Student: The target is a nuclear transport factor 2 family protein from Flavobacteriaceae, possibly just one domain of it. Its sequence is: MKMQNKLNAVILSLFFVLNCNNEVTQKFNSQEEKETLIKRIEEFNAAFIDGNVDKLESMITDNYLHTNSSSKVIRKDDWLAYLVKRKNEIESGKLIVKDYKMDETEIEIYDNMAIVTGKISFSTSKLDEQKEHEIRITNIWIKDKDIWKRAGFHDTRIK

The starting design is an 85-residue minibinder: MDDDFDTVDDIDELIQVAKEVLGADEAYDEMDKIMDAAGSSDGESGPALQPEFMSPEARAKYDALKKKVESTPGALDALRRLRAR

Here is the predicted structure of the unmutated complex.
């Protein structure tokens, strides 16, 4: 009876320690993954600001899907074609983008996938007209072989 | 080969011609209406402002503006000057 109680107490204590360590390790790994994904998002946004099409292509999946509230779906090749046109407008001075930032970032990681939400704001000068933009985004990121790539994009204007 | 308005497939090109022949106030107002109907901006959803990908409402507004600009005196000359730059 005494030996049985000591064995049960040891088993319960070991189970508790293993469960606590597992939870701490999982939270730390999730935080580390979030920090990695945040850096990828920053790289993506910097490349978008600069019109760096080659970098952006390297950061999206082959089966990429891109939508907004009302348009037809846009796949990788059509989105890259837009980025080339936009790069030319930036290089020629026809488009100027200022104060591009992402705020209110929320990240939820589900194994090798992440859902990222945020608010994008920026101003543009185009055709001699200044415009201010605020956009709510929802992005899907996929981690493949330790590299985060964006697989899906959806935005809508903040009214 | 002569340019014509059937080859205009870019909202920015259309708006720039509209500015010259309709005036900046009207051109910007119509651009805003098209952008509102497309639900997009000049950012990552810029393809939603291309006629091929536009919503039906945005496309109708784009097509209506295109017909109005095309029928305005001087529009073809303005288009040719824009494309020659």

What is the site like?

Tutor: It spans target helices, strands and loops, mixing aromatic residues such as F48, W79 and F153 with basic ones such as K126, R150 and R157. All structures and binding effects here are computed, not measured, and may be mistaken. Each trial is compared with the best design so far, the template.

Student: What comes of Q16→E + S55→G?

Tutor: Predicted affinity rises, and both edits enter the template. Binder E16, in the first helix, rests against target L127 as glutamine did. In the binder's long loop, G55 replaces serine's packing against target S70 with a hydrogen bond between backbones. Glycine's flexibility may allow this, but neither edit is tested alone.

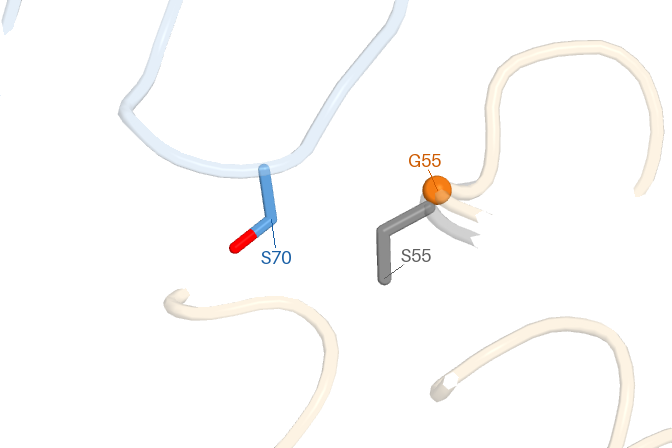
S55→G beside target S70, with the old side chain gray, the new one orange and target residues blue. These views use one predicted model apiece and draw its polar contacts as dashes; a bond that most other predictions lack is treated as absent in the text.

Student: And S40→A?

Tutor: This edit is expected to enhance affinity, so it is kept. The loop serine only grazes target N68 and R157, and alanine grazes just R157. Binder A38 and G39 lose backbone hydrogen bonds to target N68, so the contacts don't explain the gain.

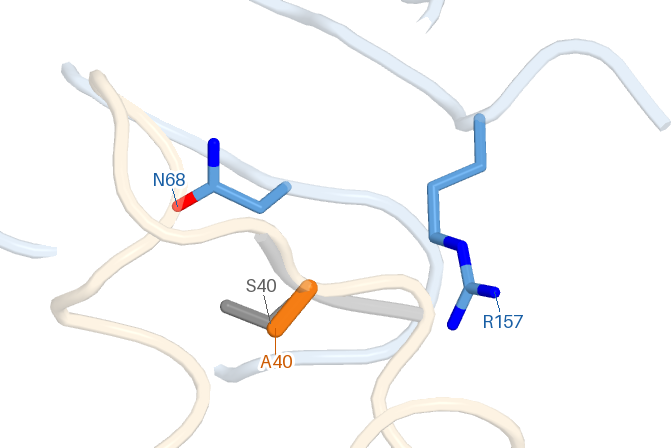
S40→A with target N68 and R157.

Student: What about K19→R + A40→S + G55→S?

Tutor: Predicted affinity falls, and the template stands. In the first helix, binder R19 keeps lysine's hydrogen bond to the target L127 backbone but loses the salt bridge to target D128. The other edits undo earlier changes, so arginine cannot take the blame alone.

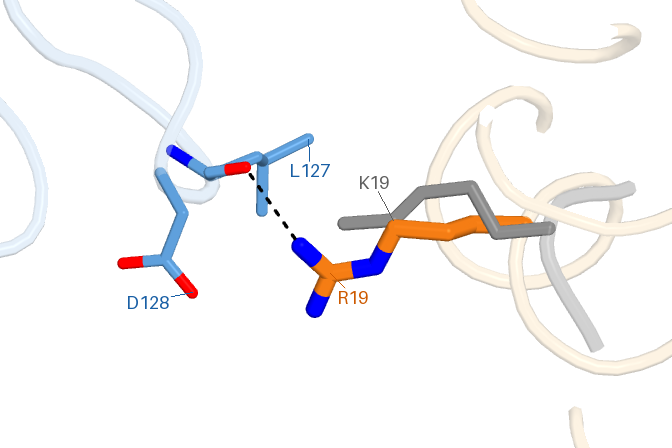
K19→R with target L127 and D128.

Student: How does Y28→R + M54→F fare?

Tutor: It is expected to be a weaker binder and is dropped. In the second helix, binder R28 still lies against target E129 but lacks tyrosine's hydrogen bond to the target L127 backbone. Binder I15 and E16 also lose their packing there, suggesting a looser hold on that target loop. Binder position 54 hardly reaches the target either way.

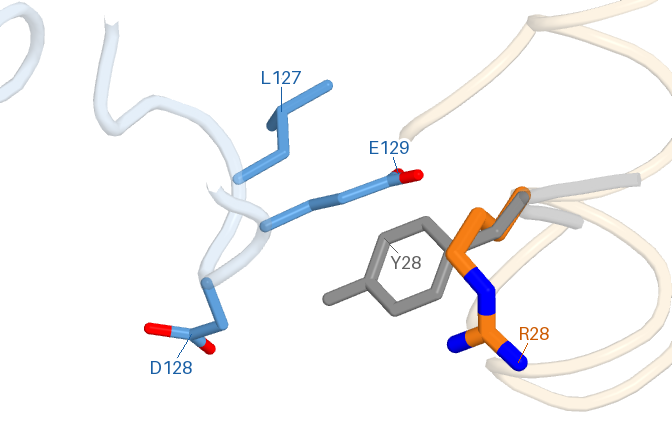
Y28→R with target L127, D128 and E129.

Student: What does D36→Y do?

Tutor: It is expected to reduce affinity greatly, so D36 stays. This second-helix aspartate forms a salt bridge with target R157. Tyrosine packs against that arginine and makes a backbone hydrogen bond to it, which apparently cannot replace the charge pairing.

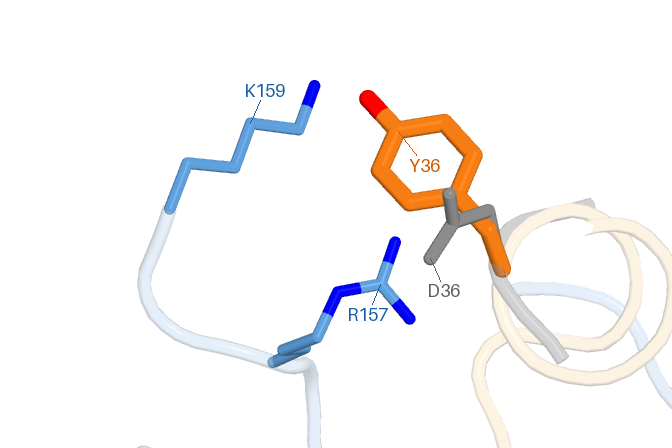
D36→Y with target R157 and K159.

Student: And Q50→Y?

Tutor: Predicted affinity falls sharply, and the edit is discarded. Binder Q50, in the long loop, only brushes target Y82. The variant cannot be placed reliably on the target, so the contacts offer no explanation.

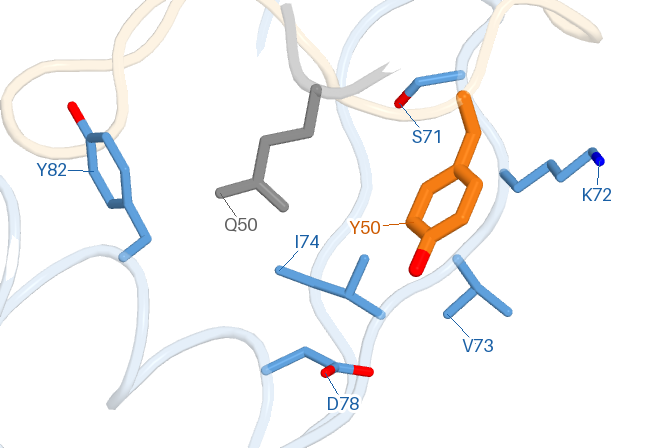
Q50→Y laid onto the earlier design's pose, with target S71, K72, V73, I74, D78 and Y82.

Student: What happens with D12→E + D42→S?

Tutor: The variant is expected to be a much weaker binder, leaving the template unchanged. In the first helix, binder E12 keeps the salt bridge to target K126 but loses the one to K85. In the loop, binder D42 packs against and hydrogen-bonds to target T124 and H133, whereas the smaller serine makes only glancing contact. Either loss could matter.

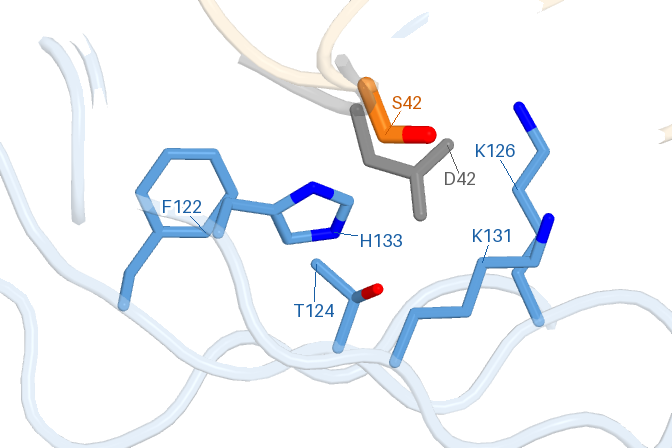
D42→S with target F122, T124, K126, K131 and H133.

Student: How about F53→D + L76→A?

Tutor: Predicted affinity falls steeply, and neither edit is kept. Binder F53, in the loop, lies against target I74 and D78 and pairs its backbone with target K72. Aspartate would replace the ring with a negative charge near that target D78, though this is inference, as no dependable bound arrangement emerges. Binder L76, in the fourth helix, has no lasting target contact, but shortening it might disturb the fold.

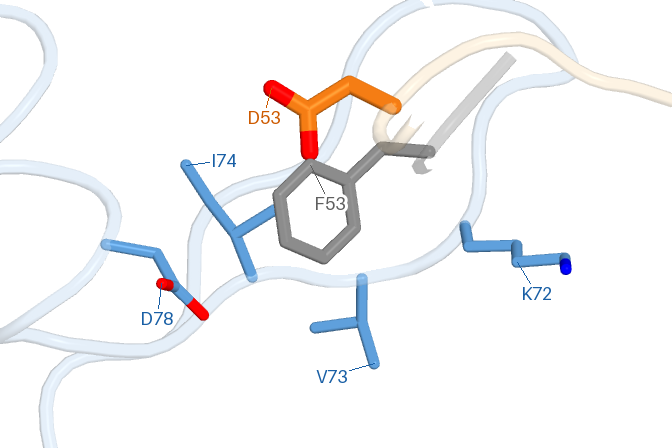
F53→D laid onto the earlier design's pose, with target K72, V73, I74 and D78.

Student: What comes of D12→T + Y28→F + S41→T?

Tutor: Together they are expected to enhance affinity, and all three join the template. Binder T12 gives up salt bridges to target K85 and K126 but removes a negative charge beside target E89, and it hydrogen-bonds to each of them. Binder F28 trades tyrosine's hydrogen bond for packing against target L127, a natural partner for a nonpolar ring. In the loop, binder T41 adds contact with target R157. The credit can't be divided, and the gain comes despite binder D42 losing its hydrogen bonds to target T124 and H133.

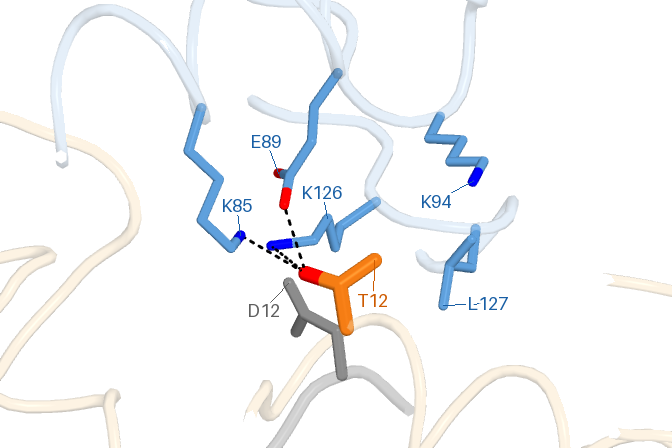
D12→T with target K85, E89, K94, K126 and L127.

Student: And F28→M + S45→T?

Tutor: This pair is expected to reduce affinity markedly and is set aside. Binder M28 still touches target L127 and E129, and binder T45, in the loop, keeps target N68 while adding a hydrogen bond to D155. Those contacts don't explain the drop, though binder E16 does lose a salt bridge to target K94.

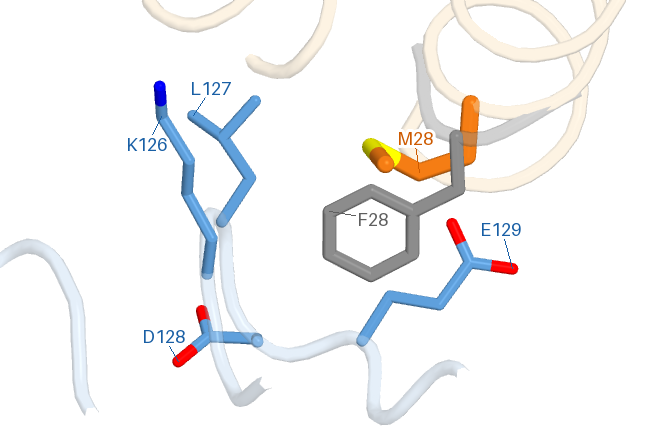
F28→M with target K126, L127, D128 and E129.

Student: What does E16→D + A37→T do?

Tutor: Predicted affinity is about unchanged, and the template stays. The shorter binder D16 still pairs with target K94 and touches L127, so either acid seems to serve. Binder position 37, in the second helix, only skims target S70 with either side chain.

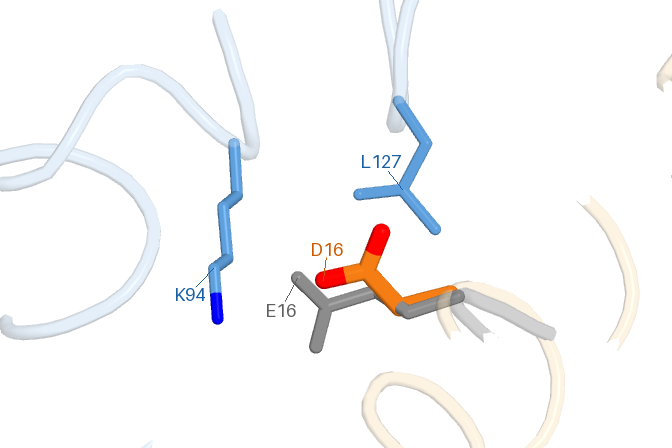
E16→D with target K94 and L127.

Student: How does F28→L + L49→S fare?

Tutor: It is expected to be a far weaker binder and is not carried forward. Binder L28 scarcely reaches target L127 and E129, where phenylalanine packs, so the ring's broad face may matter. Binder position 49 has no consistent target contact before or after, but serine there could alter the loop's shape.

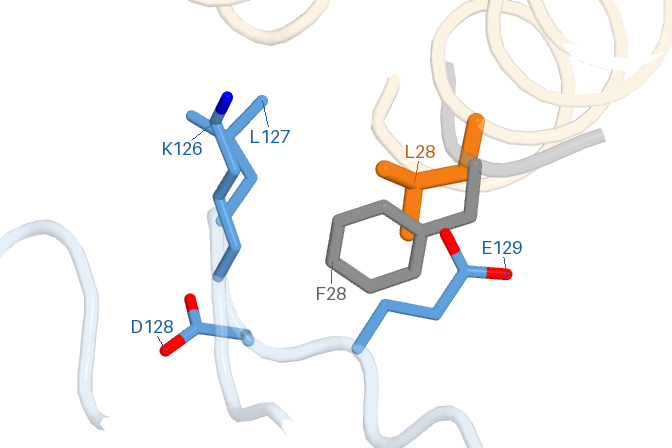
F28→L with target K126, L127, D128 and E129.

Student: What about E16→N + E44→D?

Tutor: Predicted affinity falls a long way, so both glutamates stay. Neutral binder N16 loses the salt bridge to target K94. In the loop, binder D44 still sits against target F48 and F153 but no longer pairs with R150, probably because it is a carbon shorter. Either broken salt bridge may contribute.

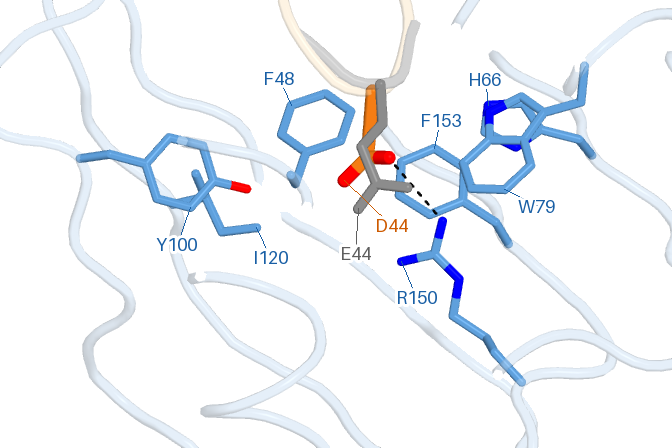
E44→D with target F48, H66, W79, Y100, I120, R150 and F153.

Student: And D3→L + M31→Y?

Tutor: This is expected to be a stronger binder and becomes the template. In the second helix, binder M31 packs against target K126, while Y31 hydrogen-bonds to it, a good use of a hydroxyl near lysine. Binder position 3, in the opening loop, makes no steady contact either way. Tyrosine is thus the likelier cause, though it isn't isolated.

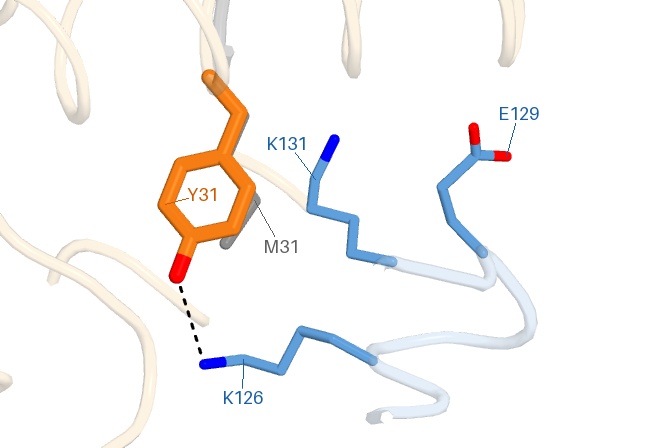
M31→Y with target K126, E129 and K131.

Student: What happens with A38→V + D42→V?

Tutor: These edits are expected to reduce affinity substantially, and both are dropped. In the second helix, binder V38 keeps alanine's backbone hydrogen bond to target S70. Binder D42 forms a salt bridge with target K126 in this template. Valine exchanges that for packing against target T124 and a backbone hydrogen bond to Y82. The lost charge may be the cost, but the added bulk at binder position 38 could also count.

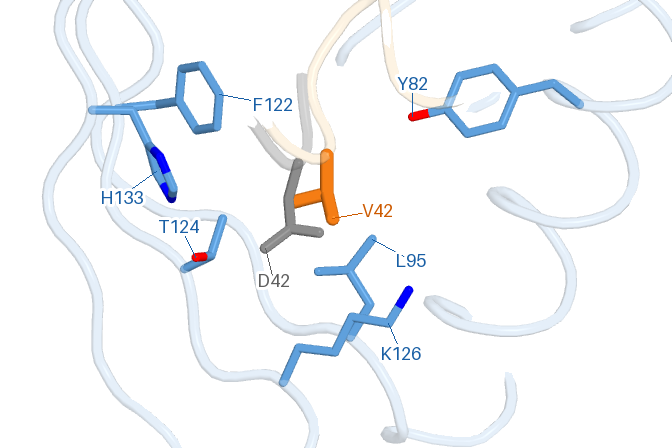
D42→V with target Y82, L95, F122, T124, K126 and H133.

Student: Which design comes out best overall?

Tutor: The one carrying D3→L + D12→T + Q16→E + Y28→F + M31→Y + S40→A + S41→T + S55→G. It is expected to be a much stronger binder than the start, and its interface is modelled with confidence. Its sequence is: MDLDFDTVDDITELIEVAKEVLGADEAFDEYDKIMDAAGATDGESGPALQPEFMGPEARAKYDALKKKVESTPGALDALRRLRAR

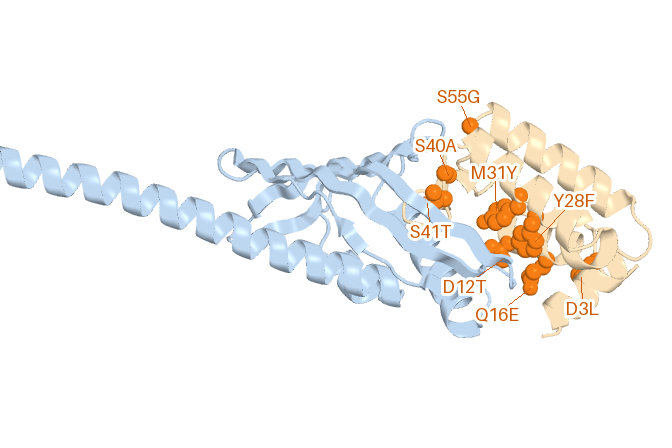
The whole final complex, with the target pale blue, the binder pale orange and side chains that differ from the start as orange spheres.

Student: So what does this target want from a binder?

Tutor: The predictions favor acids that reach its basic residues: binder E16 to target K94, D36 to target R157, D42 to target K126 and the full-length E44 to target R150. Of these, only D36 is tested alone. They also favor aromatic rings, with binder F28 against target L127 and E129, F53 against target I74, and Y31 hydrogen-bonding to target K126. A neutral, polar binder T12 appears to suit the mixed charges around target E89, and the binder loop does well with small residues at A40, T41 and G55.

They argue against removing those acids' charges, shortening binder E44, replacing the rings at binder positions 28 and 53, or putting tyrosine at binder position 50. Most of these preferences come from combined edits, so each position's share remains an inference.